The starting design is a 121-residue nanobody that sits against loops and helices of a non-specific serine/threonine protein kinase from Elysia marginata.

Nanobody: QVQLVESGGGLVQAGGSLRLSCAASGFTSGWSQMWWYRQAPGKEREWVAAINNIDGKTWYADSVKGRFTISRDNAKNTVYLQMNSLKPEDTAVYYCNVLLYRPGERGEDYWGQGTQVTVSA

Target, possibly one domain of the kinase: MCDAYFAYSMPWYPGGDLTTVLRGDHPMDTATILVCMIEVAFAVEYLHERCLVHLDIKLENVFLDGAGHAHLGDLGLLQHVTTESRTLLARDLGGTYDYLGPERFQAGPLDRVDPFKCDVYALGVMCWVLVSKDETGVNVDYQGRMRAATGLRMSLRSALDQMLAPNPAQRPTASKVVELFLIASVV

This is the structural model for those sequences.
């Protein structure tokens, strides 16, 4: 089992959260960004393997320690999903507006959604913003923006394309995301 | 502060109609779903109807479909529940709720205090 990094409760990480790093005087290079993406993907995989969903993955919840390792924070809001259902009611899901998959706007309050695929979408948005310096927003077609981008490695483009799929069933598992990001880091 | 105030409850005979109002204040923008819940004595709170502010899409619980209509007046920031063909089993305290998503923020729930609806046989 690969190491996963989490932030439980902290007054301050010396590296700040990822929003601070993106706008800081020392922007992360591509290799460092990919390592951070892999580390967050490991954390998400770790949660999902234990039937836990984060539901608020975003730049503001990822913190860098003094060694540059990324830690996924805000774990006090985790939800456990039973192995039998593997879904939650749409009304019970939370998250930050800018990171919600399109299925979240189509679902009525008693419709059930796959919260693991909600996490994968939010992770896809976060990673897209990291690599592109794009801004988050409401009702944004991130997959379309990603597909229109130039200069993105083909392996990374392929990973993000899957994660940002409008249909949750087409999105990879967190384990597959880890695999795809590891491939992207070497090719 | 977000505030929700329900009104329009009362006593009505079976087969009658009531119109509930939920006036919202203290928010300006974002995506929201406003909905009605009800709670009869000794029962769990039950969802009744919902409407969102982006495209005005509506949803109804099966128990009220065809009898209740949810609608929204954006100028007054008010949601209505038109209740027709009322039955004694519709007797409950009716609560307005809003789930509000603002750009860059988590969704937040806000609840009103409730309005009593009593349907006599």
């Amino acid at each position: 089992m690969c190491d996963a990094y989490f932030a439980y409760s902290m007054p301050w990480y010396p590296g700040g959260d990822l929003t601070t790093v993106l706008r800081g005087d020392h922007p992360m290079d591509t290799a460092t960004i990919l390592v951070c993406m892999i580390e967050v993907a490991f954390a998400v995989e770790y949660l999902h393997e234990r039937c836990l969903v984060h539901l608020d993955i975003k730049l503001e919840n990822v913190f860098l320690d003094g060694a540059g390792h990324a830690h996924l924070g805000d774990l006090g809001l985790l939800q456990h999903v039973t192995t039998e259902s593997r879904t939650l009611l749409a009304r019970d899901l939370g998250g930050t507006y800018d990171y919600l998959g399109p299925e979240r706007f189509q679902a009525g309050p008693l419709d059930r959604v796959d919260p693991f695929k909600c996490d994968v979408y939010a992770l896809g948005v976060m990673c897209w913003v990291l690599v592109s310096k794009d801004e988050t927003g409401v009702n944004v077609d991130y997959q379309g923006r990603m597909r229109a981008a130039t200069g993105l490695r083909m392996s990374l483009r392929s990973a993000l394309d899957q994660m940002l799929a409008p249909n949750p069933a087409q999105r990879p598992t967190a384990s597959k995301v880890v695999e795809l990001f590891l491939i992207a880091s070497v090719v | 502060q977000v505030q929700l105030v329900e009104s329009g409850g009362g006593l009505v005979q079976a087969g009658g109609s009531l119109r509930l109002s939920c006036a919202a204040s203290g928010f300006t923008s974002g995506w929201s779903q406003m909905w009605w819940y009800r709670q009869a004595p000794g029962k769990e709170r039950e969802w009744v109807a919902a409407i969102n502010n982006i495209d005005g899409k509506t949803w109804y619980a099966d128990s009220v479909k065809g009898r209740f209509t949810i609608s929204r007046d954006n100028a007054k920031n008010t949601v209505y529940l038109q209740m027709n063909s009322l039955k004694p089993e519709d007797t409950a305290v009716y609560y307005c709720n809003v789930l509000l998503y603002r750009p860059g923020e988590r969704g937040e729930d806000y609840w009103g205090q409730g309005t009593q609806v009593t349907v006599s046989a």

Structures and binding changes alike come from a model's assessment of each variant, not from measurement. Numbering runs sequentially along each chain and follows no antibody scheme.

The binder's third variable loop, CDR3, lies backbone to backbone with target Gly95 and Tyr97, and its Arg106 forms salt bridges with target Asp56 and Asp74. Binder Trp47, Ala50 and Trp59 gather around target Pro109, while binder Trp31 and Tyr101 rest against target Tyr97. Each mutant is built on the current lead and compared with it, beginning with this design.

What does p.Trp31Tyr, a smaller aromatic ring in CDR1, do to binding?

Prediction: Computed binding holds about level, and the lead stays. The tryptophan touches target Tyr97 and Phe105, whereas the tyrosine reaches only Phe105. The lost contact therefore seems to contribute little.

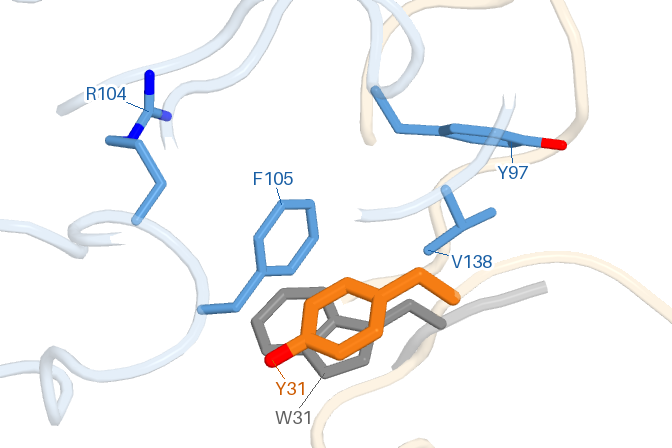
The p.Trp31Tyr site, with the old side chain in gray, the new in orange, and target residues including Tyr97 and Phe105 in blue. Here and below, any dashes link polar atoms that lie close in one sampled model; the text follows the consensus of the predictions, so the two can differ.

How does p.Arg106Tyr fare, trading a charge in CDR3 for a ring?

Prediction: Predicted affinity decreases sharply, and the mutant is dropped. The arginine pairs with target Asp56 and Asp74 and leans on target Leu77; with tyrosine, the binder cannot be placed reliably. This acidic patch probably needs a positive partner, even with target Lys58 close by.

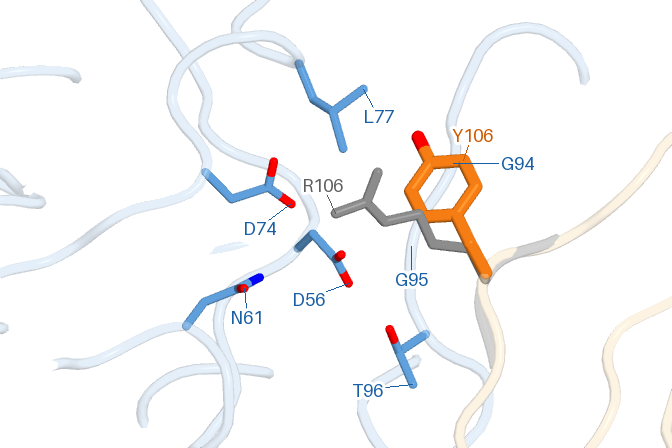
Substitution p.Arg106Tyr beside target Asp56, Asp74 and Leu77.

What follows from p.Gly107Tyr, which gives the neighbouring position a side chain?

Prediction: Computed binding goes down, so the starting design remains the lead. The glycine's backbone hydrogen-bonds to that of target Gly95, but the mutant's placement is uncertain. A bulky ring may be hard to accommodate with the rest of the binder as it stands.

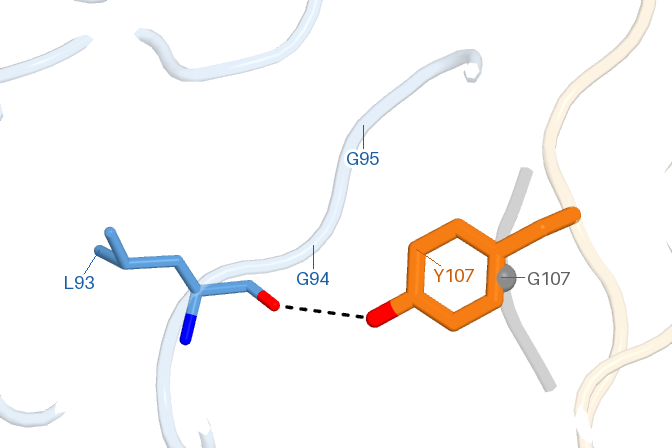
Substitution p.Gly107Tyr with target Leu93, Gly94 and Gly95.

And if p.Gly107Tyr comes together with p.Ser32Leu in CDR1?

Prediction: The modelled interface improves, and this mutant becomes the current lead. Binder Ser32 has no stable contact, but leucine lays its nonpolar side chain against target Tyr97 and Val138. Binder Tyr107 keeps the backbone bond to target Gly95, hydrogen-bonds to the backbone of target Leu93, and covers target Gly94, Gly95 and Tyr97.

The binder also shifts: its Trp31 leaves target Tyr97 and Phe105, and its Tyr101 exchanges target Leu100 for Asp98 and Val138. Since the tyrosine alone is unfavorable, the leucine plausibly supports a pose that accommodates it, though leucine alone is untested.

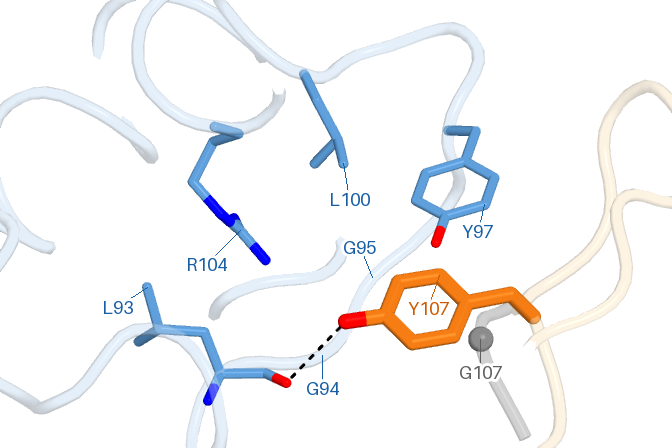
Substitution p.Gly107Tyr amid target Leu93, Gly94, Gly95 and Tyr97.

Does shortening a CDR3 side chain and removing its charge, with p.Glu105Ser, matter?

Prediction: This is expected to reduce affinity greatly, and it is not kept. The glutamate only grazes target Lys58, Gly95, Thr96 and Tyr97, yet serine leaves the binder without a dependable pose. Such light contacts do not explain so large a loss.

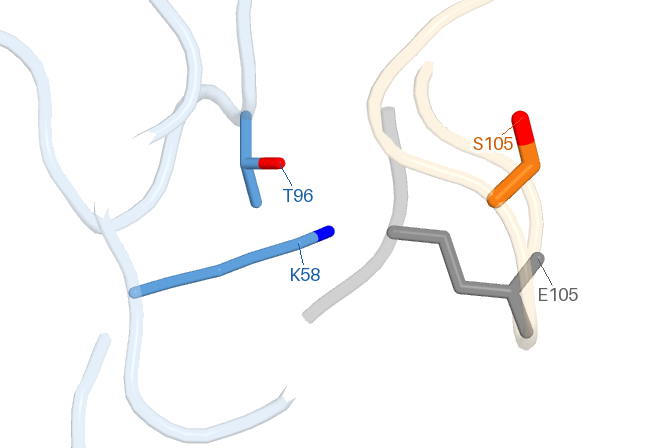
Substitution p.Glu105Ser, laid onto the earlier design's pose, near target Lys58 and Thr96.

What about p.Ile54Leu, which moves a side-chain branch in CDR2?

Prediction: Predicted affinity is essentially unchanged, so the lead keeps isoleucine. Both residues nestle against target Phe105 and Val138, as suits their similar size and nonpolar character. Added packing between binder Arg106 and target Asp56 brings no evident benefit.

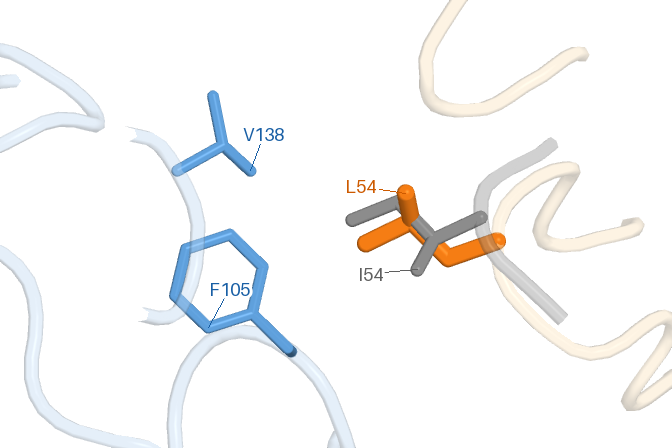
Substitution p.Ile54Leu next to target Phe105 and Val138.

Where do p.Ala50Phe, p.Pro103Asn and p.Gly104Trp together take the design?

Prediction: The modelled interface deteriorates badly, and none is retained. In the lead, binder Ala50 meets target Pro109, binder Pro103 brushes target Asp98, and the backbone of binder Gly104 hydrogen-bonds to target Lys58 and Asp98. No trustworthy arrangement emerges for the mutant. Large rings may crowd these sites, but the individual effects cannot be separated.

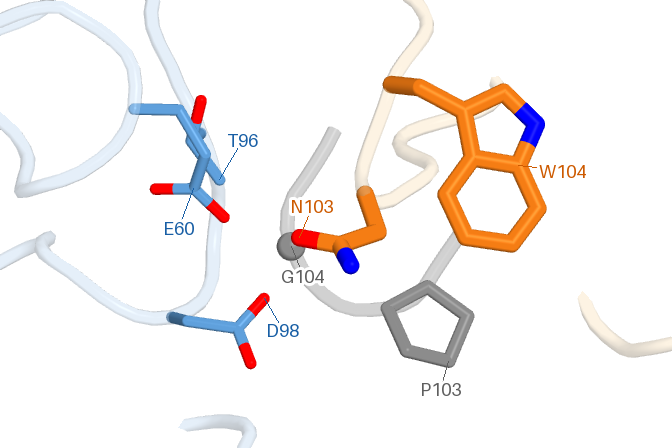
Substitutions p.Gly104Trp and p.Pro103Asn, overlaid on the earlier pose, with target Glu60, Thr96 and Asp98.

How does binding respond to p.Gln33His with p.Tyr107Thr?

Prediction: Computed binding goes down steeply, leaving the lead in place. Binder Gln33 only skims target Tyr97 and Arg104, while binder Tyr107 lies along target Leu93 to Gly95. The mutant's position is unresolved. Threonine may be too short to replace the ring, although the histidine could also contribute.

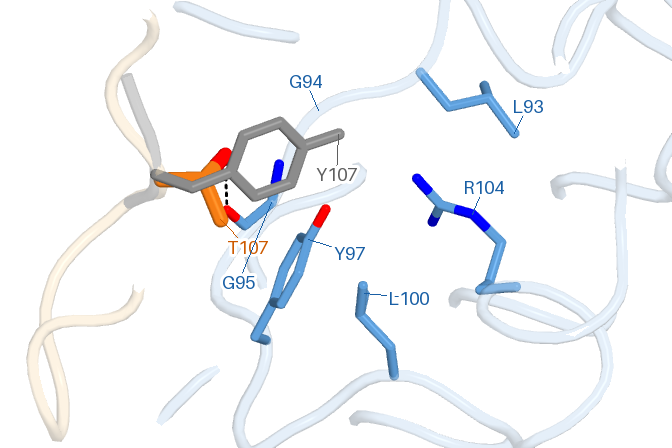
Substitution p.Tyr107Thr facing target Leu93, Gly94, Gly95 and Tyr97.

What if p.Leu32Arg and p.Tyr107Asn make both positions more polar?

Prediction: A large decrease in predicted affinity follows, and the pair is discarded. Binder Leu32 and Tyr107 both press on target Tyr97 in the lead, whereas the mutant has no well-defined fit. Losing nonpolar surface around that ring is a plausible cause.

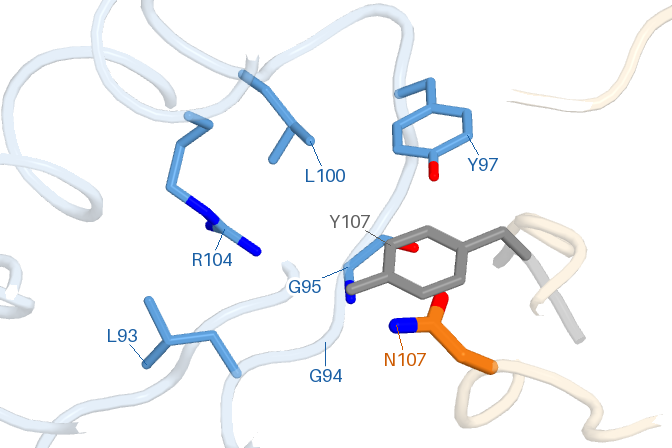
Substitution p.Tyr107Asn, superposed on the earlier pose, near target Gly94, Gly95 and Tyr97.

What comes of changing consecutive CDR3 residues with p.Glu105Gln, p.Arg106Phe and p.Tyr107Pro?

Prediction: The combination is expected to reduce affinity severely, so the lead stands. Its contacts cannot be assigned with confidence. Phenylalanine cannot reproduce the arginine's salt bridges to target Asp56 and Asp74, and proline lacks the amide hydrogen that may serve the backbone bond to target Gly95. Either loss, or that of the glutamate's charge, could matter.

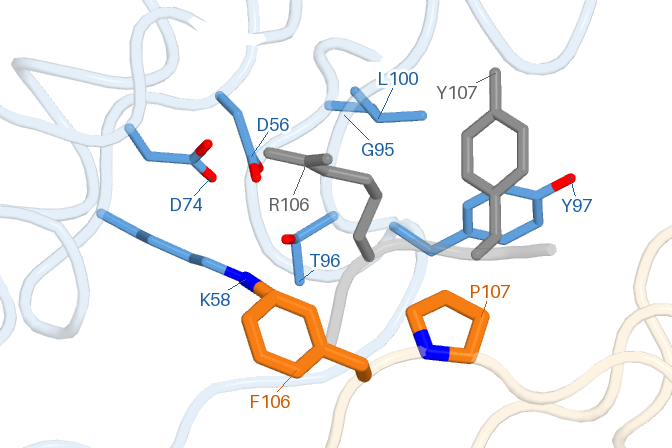
Substitutions p.Tyr107Pro and p.Arg106Phe with target Asp56, Asp74, Gly95 and Tyr97.

Which way does binding move with p.Trp59Leu in CDR2 and p.Arg102Ser in CDR3?

Prediction: Computed binding goes far down, and neither is adopted. Binder Trp59 spreads across target Ala107, Gly108 and Pro109, while binder Arg102 hardly reaches target Asp98. The mutant lacks a convincing pose. Losing the broad ring is a natural suspect, but it is not tested alone.

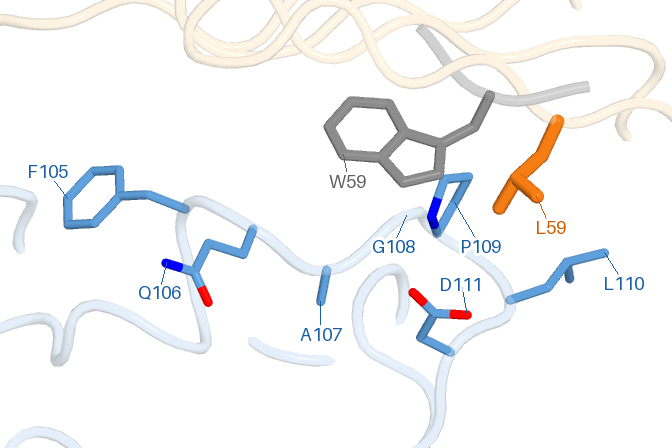
Substitution p.Trp59Leu by the target stretch from Phe105 to Asp111.

What is the effect of p.Leu32Ala, p.Glu105Gln and p.Tyr107Gly?

Prediction: The modelled interface deteriorates greatly, and the lead is unchanged. Alanine and glycine remove most of the bulk that meets target Tyr97, Val138 and Gly94, and the binder's placement becomes doubtful. Lost packing may be responsible, though neutralizing binder Glu105 could share the blame.

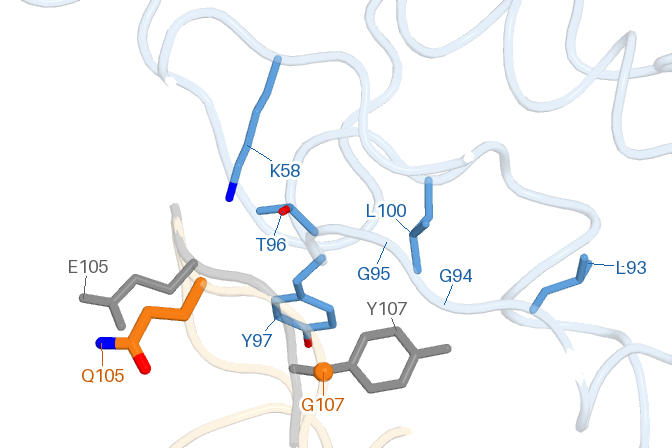
Substitutions p.Tyr107Gly and p.Glu105Gln near target Lys58, Gly95, Thr96 and Tyr97.

What does p.Tyr107Asp do on its own?

Prediction: Predicted affinity decreases heavily, so tyrosine stays. The aspartate mutant yields no reliable complex. A short, charged side chain probably can neither reach the backbone of target Leu93 nor cover target Gly94 and Gly95, whose lack of side chains suits a flat ring.

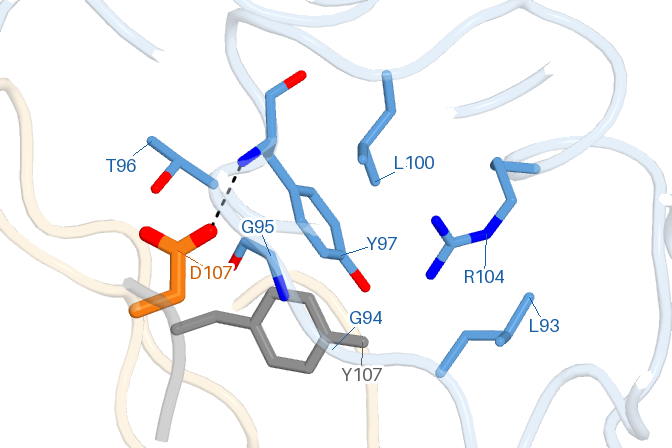
Substitution p.Tyr107Asp alongside target Leu93, Gly94, Gly95 and Tyr97.

How do p.Trp35Asn, p.Ile54Tyr and p.Leu99Trp, one in each CDR, play out?

Prediction: Computed binding goes up, and all three enter the current lead. Binder Trp35 contacts target Arg91 and Pro109, whereas asparagine merely brushes Pro109. Binder Trp99 now meets target Arg91, replacing a leucine that scarcely touches target Tyr97.

Binder position 54 trades target Phe105 and Val138 for packing and a hydrogen bond with target Asn139, and binder Arg106 gains packing against target Asp56. Tryptophan suits an arginine's flat face and a hydroxyl suits an amide, but no single substitution can take the credit.

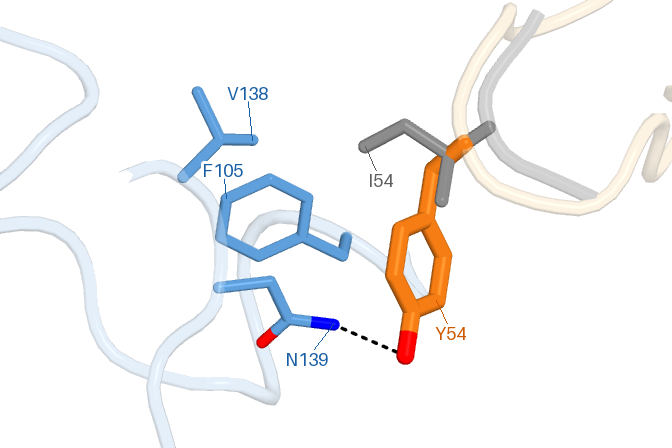
Substitution p.Ile54Tyr with target Phe105, Val138 and Asn139.

What happens with p.Ala50Ser, p.Tyr54Pro and p.Glu105Asp?

Prediction: Together they are expected to reduce affinity substantially, and they are set aside. The lead's Ala50 touches target Pro109, its Tyr54 hydrogen-bonds to target Asn139, and its Glu105 makes only glancing contacts. The mutant cannot be positioned with any certainty. Proline removes the hydroxyl and may distort CDR2, though the other changes could matter too.

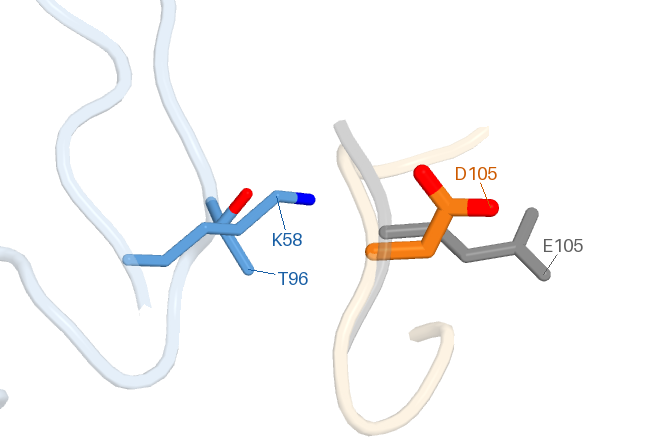
Substitution p.Glu105Asp beside target Lys58 and Thr96.

What does p.Gln33Glu do, adding a charge with little change in shape?

Prediction: Predicted affinity increases, making this the current lead. The glutamine lightly touches target Pro109; glutamate rests against it and forms a salt bridge with target Arg104, the likely source of the gain. Elsewhere, binder Tyr107 picks up target Leu100, and binder Lys57 loses its hydrogen bond to the backbone of target Gln106.

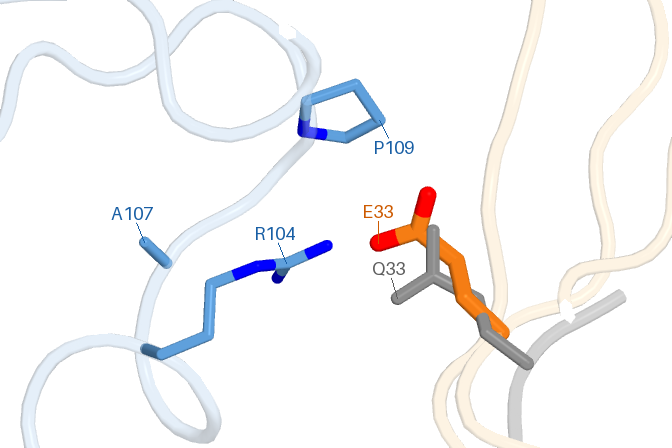
Substitution p.Gln33Glu among target Arg104, Ala107 and Pro109.

How does the design respond to p.Ala50Pro, p.Tyr101Leu and p.Tyr107Asp?

Prediction: The modelled interface deteriorates sharply, and the lead is retained. Binder Ala50 sits on target Pro109, binder Tyr101 on target Tyr97 and Val138, and binder Tyr107 on target Gly94, Gly95 and Leu100. No credible pose replaces this arrangement. The aspartate, harmful alone in an earlier lead, may be enough to explain the loss.

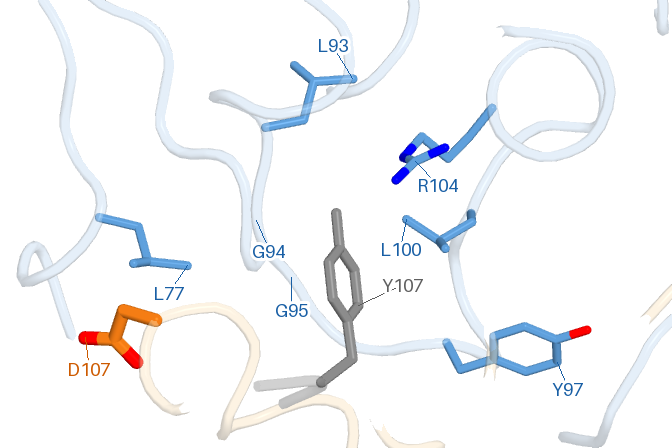
Substitution p.Tyr107Asp, placed on the earlier pose, with target Leu93, Gly94, Gly95 and Leu100.

The best design overall carries p.Ser32Leu, p.Gln33Glu, p.Trp35Asn, p.Ile54Tyr, p.Leu99Trp and p.Gly107Tyr. Its interface is confidently modelled, and its computed binding is far above that of the start.

Its sequence: QVQLVESGGGLVQAGGSLRLSCAASGFTSGWLEMNWYRQAPGKEREWVAAINNYDGKTWYADSVKGRFTISRDNAKNTVYLQMNSLKPEDTAVYYCNVWLYRPGERYEDYWGQGTQVTVSA

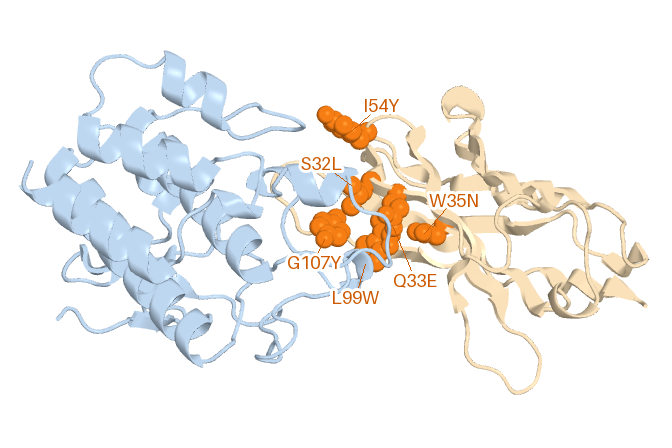
The whole final complex, with the target pale blue, the binder pale orange, and side chains that differ from the start as orange spheres.

So what does this target want from a binder? The predictions favor complementary charges: binder Arg106 for target Asp56 and Asp74, and binder Glu33 for target Arg104. They favor binder Tyr107 over the target's Leu93 to Gly95 loop, accompanied by a nonpolar binder Leu32 against target Tyr97 and Phe105. Binder Asn35, Tyr54 and Trp99 are favored as a set, with the tyrosine finally resting on target Phe105 and Asn139.

The favored design also keeps binder Trp47, a small Ala50 and Trp59 around the target's Ala107 to Leu110 loop, binder Tyr101 on target Tyr97 and Val138, and the backbone of binder Gly104 bonded to target Lys58, although none is tested alone. The predictions tolerate conservative swaps at binder positions 31 and 54, but argue against a ring at 106, a small or acidic replacement for Tyr107, and serine in place of Glu105, however slight that glutamate's contacts appear.